Fitting a minibinder to a YokE-like PH domain

How does a small helical protein grip a surface where aromatic rings and greasy side chains lie among charges and backbone polar groups? Covering the nonpolar parts can pay, but a polar group that loses its water needs a new partner. This is the problem posed by our target, a YokE-like PH domain-containing protein from Clostridium.

The target sequence: MSNLLNQDDKLESIAALQEFCFACKNNHGAITVNIDILFRKGRKLAFTCSAPIVIGSNSAIYIMWEEAGYTQEQFREIDLYGVYYSEYVKMKYLKTKKILEINSSDSNKIIRIYAKDTNN

The starting binder, 69 residues long: MTREVAKLLAKLALFAAKSGRPKAVRHALNIVQELYDDGFLPIPPEKFKKNNEKLIKYLEEEIKKFESQ

Co-folded model of the target and the binder:
């Protein structure tokens, strides 16, 4: 049984996404970011990459895996296609490090996104 | 949505559809819905449910249109 987010968690997630977008200087196109994927259990690094992302109209985050150099085989192995805002997804913006952390209760992965060269 | 972003999303949809996995195909159909809603694709995703081969061919043809303009 996945845990559902309450209303306060939903508002916090929207705010975190907005802070991240603002830190990226409100880029309206694709944003190239660094991505760390952690295993939920133990929070160990599973892999890391750089990819363009697009924030869709329904607060979906689309990760451009092929543009990041992934093959079909690698894509199938990650089993992580995109992040849809939902009642199972909580986002936090770690302001000091400028990291958007995405935690989905129905996944064994946690996603951390770093805006590339946005505040140098 | 800009035309350049729409092209990237169409390419992602094609990439996901080619995986053939149900979750990836569902992801591709969600992208098609967003592109249809924004006027960048002419056919909604309902026509391609349960026919992934048709979806792949459709996306390949539509991406060629993006690249030729």

All structures and binding outcomes here are computed, and only experiments could confirm them. Each design makes one or more replacements in the running best, initially the starting binder, and is compared with it.

Leu8, on the binder's first helix, rests against target Met64 and Glu67. Which way does L8F move binding? Predicted binding deteriorates sharply. No reliable bound arrangement emerges, so we can only infer that the rigid ring fits poorly here.

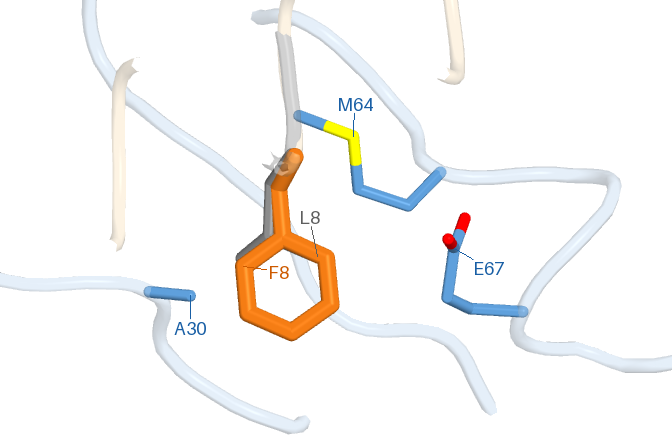
L8F beside target Met64 and Glu67, with the old side chain gray, the new one orange and target residues blue. Only one of the repeated predictions is pictured each time, with dashes for its possible hydrogen bonds; the text goes by what most predictions agree on, which may be fewer bonds.

His27, on the binder's second helix, touches target Tyr62, Tyr81 and Tyr84 and hydrogen-bonds to the latter two. Does H27F do anything to binding? Yes, it is predicted to weaken it greatly. The phenyl ring lies against target Tyr81, Val83 and Tyr85 and cannot make those bonds, a loss apparently uncompensated in this setting.

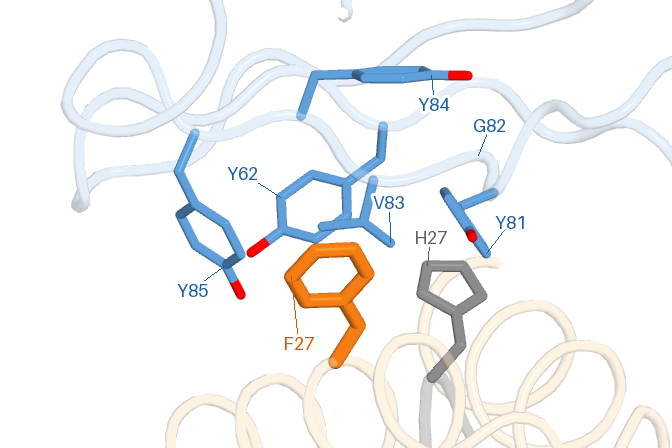
H27F among target Tyr62, Tyr81, Val83, Tyr84 and Tyr85.

Would L12K, replacing a first-helix leucine that meets target Tyr62, Ile63 and Met64, disrupt binding? Yes, severely, in the prediction. Lysine gains a salt bridge to target Glu66 and a bond to the Ile63 backbone, but binder Ser19 and Arg21 lose contacts. Accommodating the charge may unseat the helix farther along.

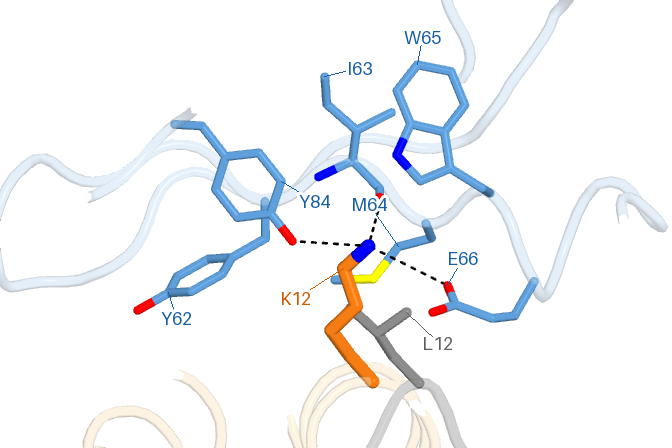
L12K near target Ile63, Met64 and Glu66.

Phe15, on the same helix, nestles among target Trp65, Glu66, Thr71, Gln72 and Phe75. Should F15R keep, gain or lose binding? It is predicted to lose a great deal, and the model cannot place the binder with confidence. A flexible, charged chain is probably a poor substitute for the ring.

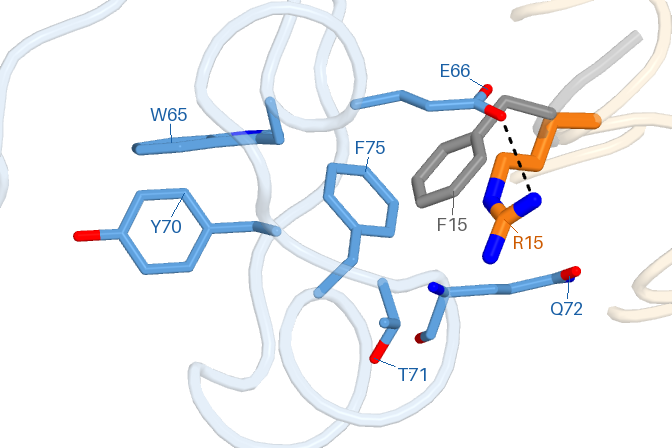
F15R amid target Trp65, Glu66, Thr71, Gln72 and Phe75.

What would you anticipate from F15L+A16I+A24S, which alters that phenylalanine and the alanines touching target Phe75 and Tyr81, respectively? The model gives a steep decline, with no dependable placement. Losing the ring is a plausible cause, but the replacements cannot be judged separately.

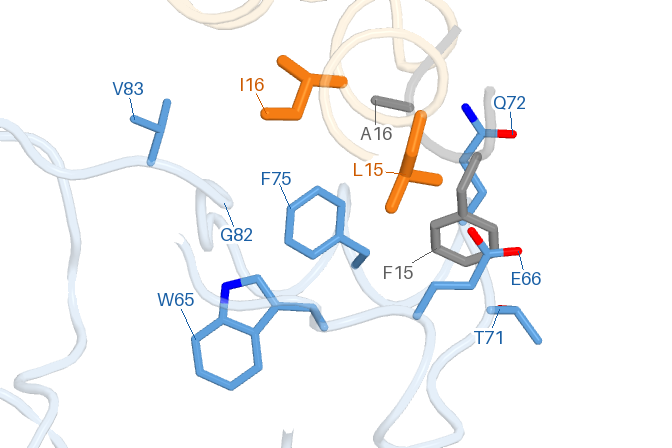
F15L and A16I near target Trp65, Gln72 and Phe75.

What verdict would you give L12Q, again replacing the leucine against target Tyr62, Ile63 and Met64? Favourable: predicted binding goes up, and this design becomes the running best. Glutamine lies along target Ile63, Met64 and Trp65 and hydrogen-bonds to the backbone of Trp65 and Glu66. Its neutral amide seems to satisfy polar groups that leucine cannot, outweighing contacts lost by binder Leu8 and Ser19.

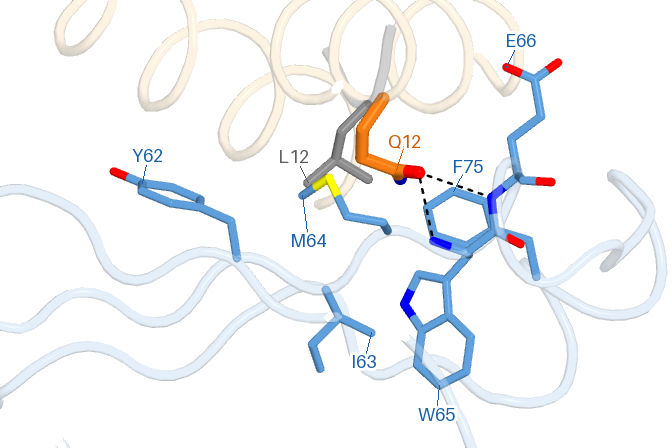
L12Q alongside target Ile63, Met64, Trp65 and Glu66.

In the binder, Ala16 touches target Phe75, the loop residue Arg21 contacts Arg76 and pairs with Asp79, and Ile31 leans on Tyr62. Which way does A16I+R21Y+I31E move binding? Far downward, by prediction. Tyrosine hydrogen-bonds to Asp79 without the salt bridge, isoleucine only grazes target Gly82, and glutamate puts a charge against Tyr62. Any of these could contribute.

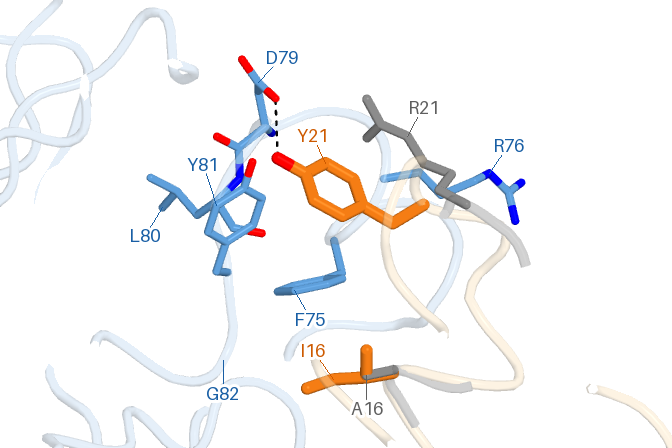
R21Y and A16I near target Phe75, Arg76, Asp79 and Tyr81.

Does F15H, a smaller ring for the one between target Trp65 and Phe75, affect binding? Yes, modelled binding weakens. Histidine touches and hydrogen-bonds to target Glu66 but gives up the other neighbours, suggesting that broad nonpolar coverage is worth more here.

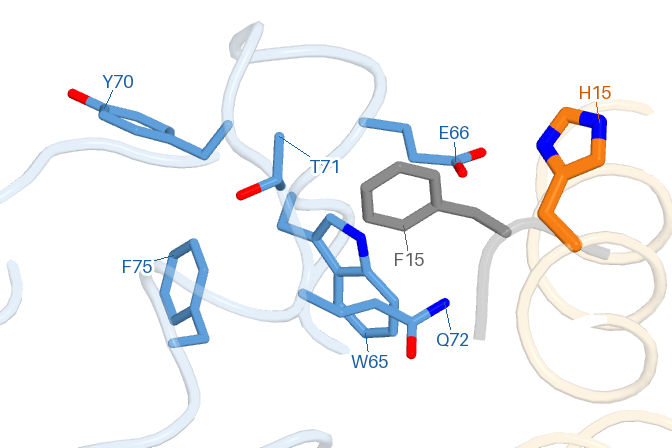
F15H with target Trp65, Glu66 and Phe75.

Leu9, on the binder's first helix, covers target Val54, Tyr62 and Met64. Would L9Q disrupt binding? No, predicted binding looks undisturbed. Glutamine still reaches Val54 and Tyr62, perhaps with its methylene groups. With no clear gain, leucine stays.

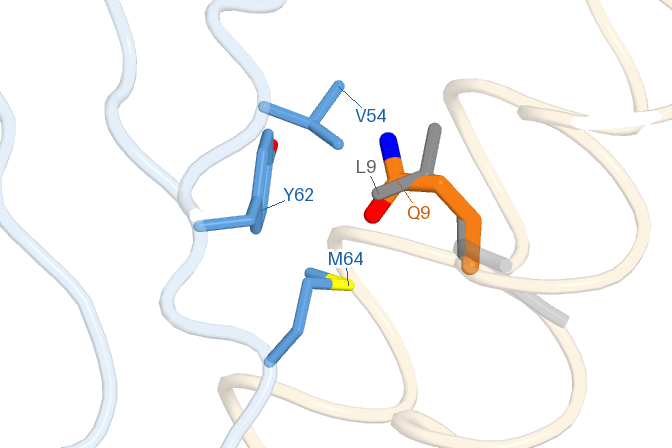
L9Q facing target Val54, Tyr62 and Met64.

Glu34, on the binder's second helix, sits against target Gly56 and hydrogen-bonds to Ser57 and Tyr62. Should E34I keep, gain or lose binding? A heavy loss is expected. Isoleucine touches only target Asn58, and its hydrocarbon offers nothing to the hydroxyls and backbone that the carboxylate engaged.

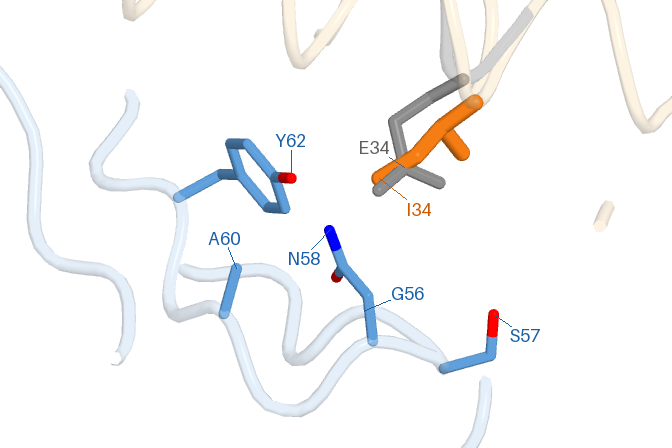
E34I near target Gly56, Ser57, Asn58 and Tyr62.

Binder Val5 touches target Gly29 and Val54, Lys7 has no lasting partner, and Ala16 adjoins target Phe75. What would you anticipate from V5T+K7F+A16I? A large predicted decline. Threonine keeps only Val54, phenylalanine finds no partner, and isoleucine merely brushes target Tyr81 and Val83. The added bulk seems to buy little, though no single cause is isolated.

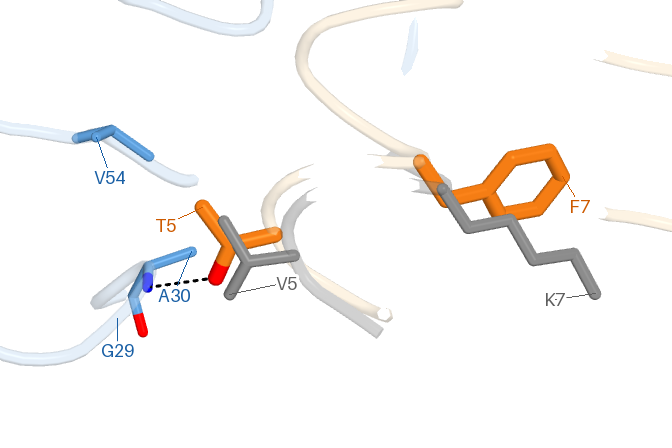
V5T and K7F, with target Gly29, Ala30 and Val54.

Binder Leu8 now touches target Glu67, Ala24 meets Phe75 and Tyr81, and Ile31 meets Tyr62. What is your verdict on L8Q+A24R+I31V? Strongly unfavourable in the model. The new residues touch target Met64, Tyr81 and Tyr62, respectively, but the binder shifts and its Val5, Leu9 and Gln12 lose contacts. Arginine may crowd the space alanine occupied, although the other replacements could also be responsible.

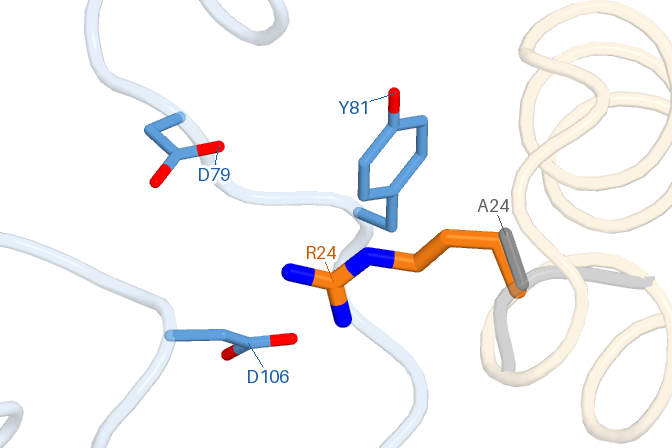
A24R with target Asp79, Tyr81 and Asp106.

Binder Ser19 touches target Phe75, His27 bonds to Tyr81 and Tyr84, and Asn30 skims Tyr62 and Tyr84. Which way does S19D+H27F+N30M move binding? Predicted binding improves, and all these replacements enter the running best. Aspartate forms a salt bridge with target Arg76, perhaps offsetting that residue's new proximity to binder Arg21. Phenylalanine lies against target Tyr62, Tyr81, Gly82 and Tyr84, while methionine covers Tyr62 and Tyr84. H27F fared badly alone in the starting binder, so its worth may depend on its companions or on Gln12. No replacement here earns individual credit.

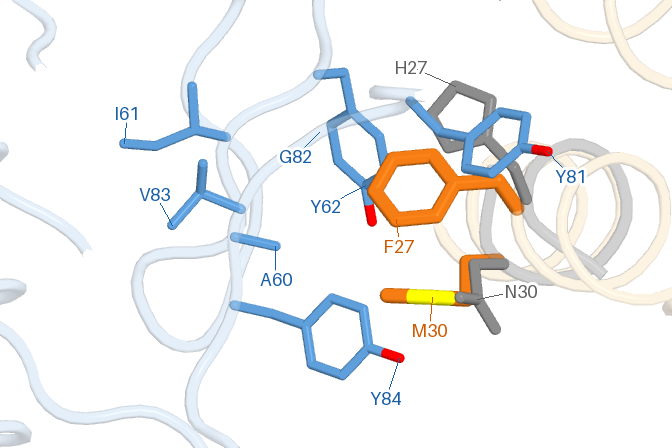
H27F and N30M among target Tyr62, Tyr81, Gly82 and Tyr84.

Does V5H, replacing the valine against target Gly29 and Val54, do anything to binding? Yes, the computed weakening is large. Histidine retains only Val54, and binder Gln12 and Met30 each lose some packing. A compact nonpolar side chain probably seats this end of the helix better.

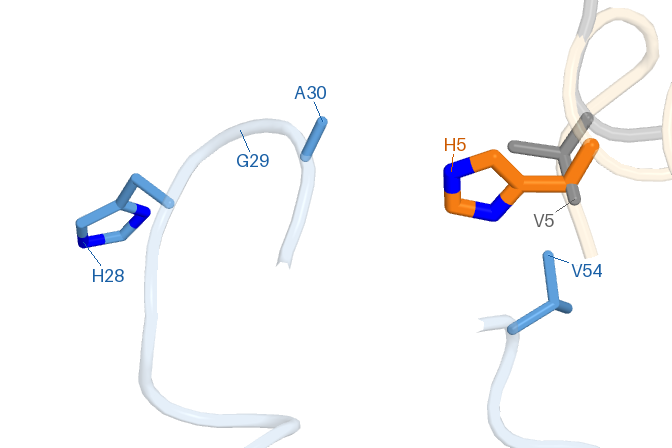
V5H near target Gly29 and Val54.

Binder Leu9 covers target Val54, Tyr62 and Met64, Lys18 grazes Gln72, and Glu34 bonds to Ser57 and Tyr62. Would L9A+K18R+E34D disrupt binding? Yes, badly, according to the model. Aspartate preserves the hydrogen bonds and arginine stays peripheral, while alanine scarcely reaches even Met64. Lost packing at position 9 is the likeliest explanation, though it is not tested alone.

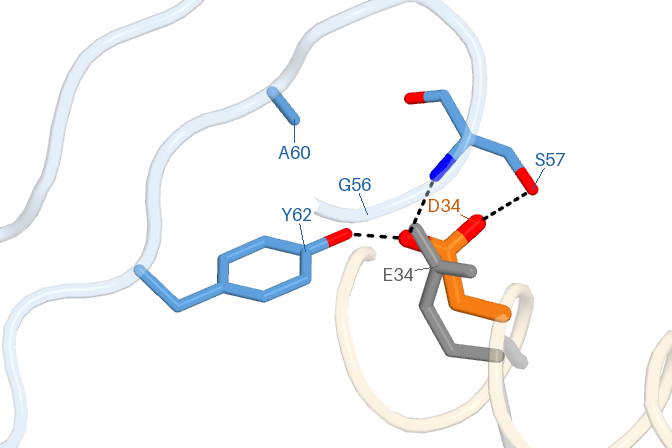
E34D beside target Gly56, Ser57 and Tyr62.

Binder Gln12 bonds to the backbone of target Trp65 and Glu66. Should Q12R keep, gain or lose binding? It is expected to lose much of it. Arginine pairs with Glu66 and bonds to the backbone of target Ile63, Tyr81 and Gly82, but the binder shifts, and its Phe15 leaves Trp65. As with lysine, the salt bridge seems to come at the expense of the wider fit.

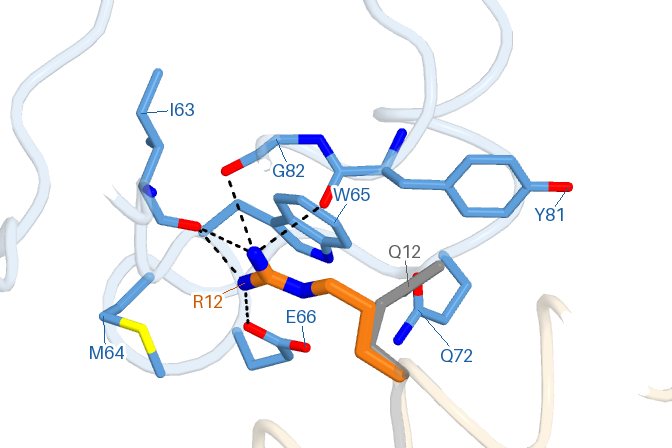
Q12R among target Ile63, Glu66, Tyr81 and Gly82.

What would you anticipate from L9N, at the leucine over target Val54, Tyr62 and Met64? A sharp predicted decline, with no trustworthy complex. Since glutamine was tolerated earlier, polarity alone is an unlikely cause. Asparagine, a methylene shorter, may bring its amide into the patch without enough hydrocarbon to cover it.

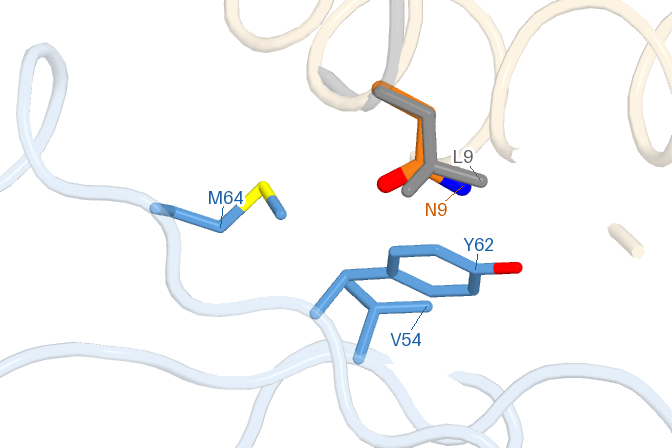
L9N with target Val54, Tyr62 and Met64.

What verdict would you give Q12Y, replacing the amide that runs along target Ile63 through Glu66? Very unfavourable: computed binding falls, and the binder finds no convincing position. The ring is presumably too bulky and rigid to follow this backbone.

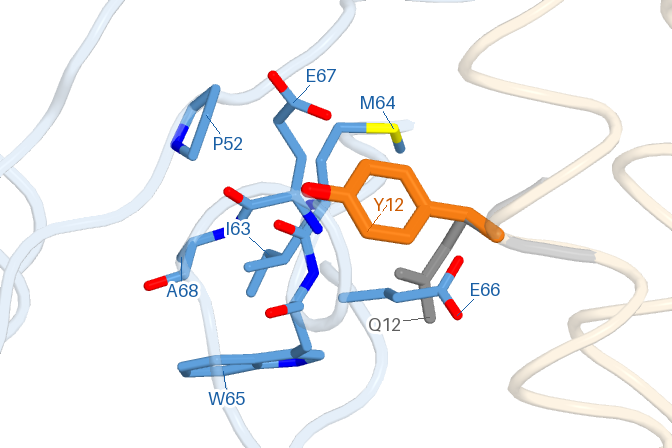
Q12Y near target Ile63, Met64, Trp65 and Glu66.

Ala16 has no lasting target contact in the running best. Which way does A16L move binding? Predicted binding improves, and the replacement is kept. Leucine reaches target Phe75, while binder Gln12 adds a bond to the Ile63 backbone and binder Arg21 settles against Tyr81. Leucine probably fills a gap. The isoleucine tried here did not pack against Phe75, perhaps because it branches nearer the backbone, but it always came with other replacements.

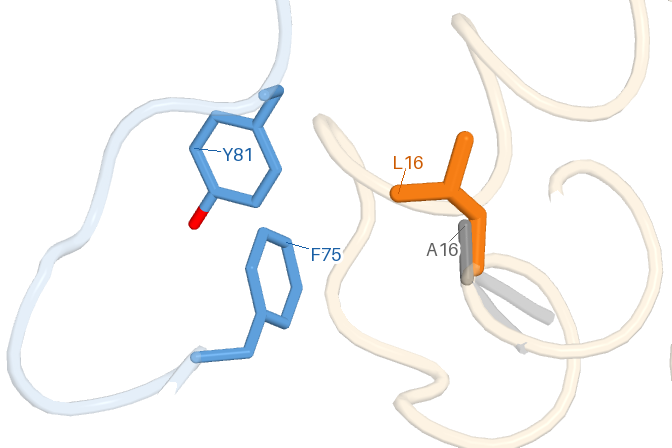
A16L next to target Phe75 and Tyr81.

This design, carrying L12Q+A16L+S19D+H27F+N30M, is the best overall. It has a confidently modelled interface and is predicted to bind far better than the start.

Its sequence: MTREVAKLLAKQALFLAKDGRPKAVRFALMIVQELYDDGFLPIPPEKFKKNNEKLIKYLEEEIKKFESQ

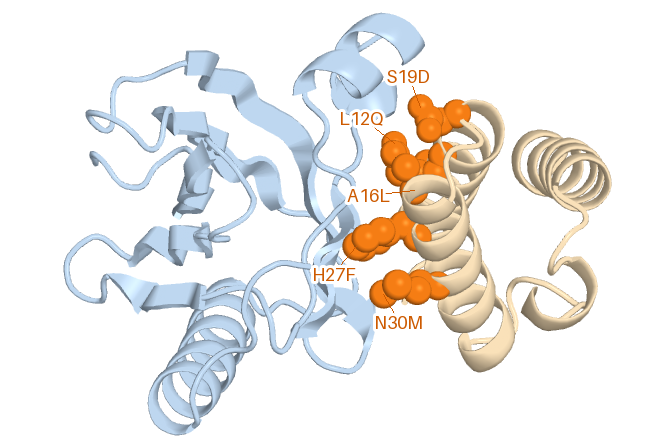
The whole final complex, target pale blue and binder pale orange, with side chains that differ from the start as orange spheres.

So what does this target want? On the binder's first helix, the predictions favour compact valine at 5, leucine at 8, and enough reach at 9, from leucine or glutamine, to cover target Val54 and Tyr62. They favour a neutral amide at 12 for the target backbone from Ile63 to Glu66, phenylalanine at 15 between Trp65 and Phe75, and leucine at 16 against Phe75.

Farther along, they favour a carboxylate at 34 for target Ser57 and Tyr62. As a set, they favour aspartate at 19 for target Arg76 with phenylalanine at 27 and methionine at 30 over the target's tyrosines. Binder Arg21, paired with target Asp79, and the nonpolar Ala24 and Ile31 remain, though none is tested alone.

The predictions argue against rings at 5 or 8, short side chains at 9, positive charge or aromatic bulk at 12, giving up the phenyl ring at 15, and pure hydrocarbon at 34. Even a new salt bridge is disfavoured here when it comes with a poorer fit along the rest of the helix.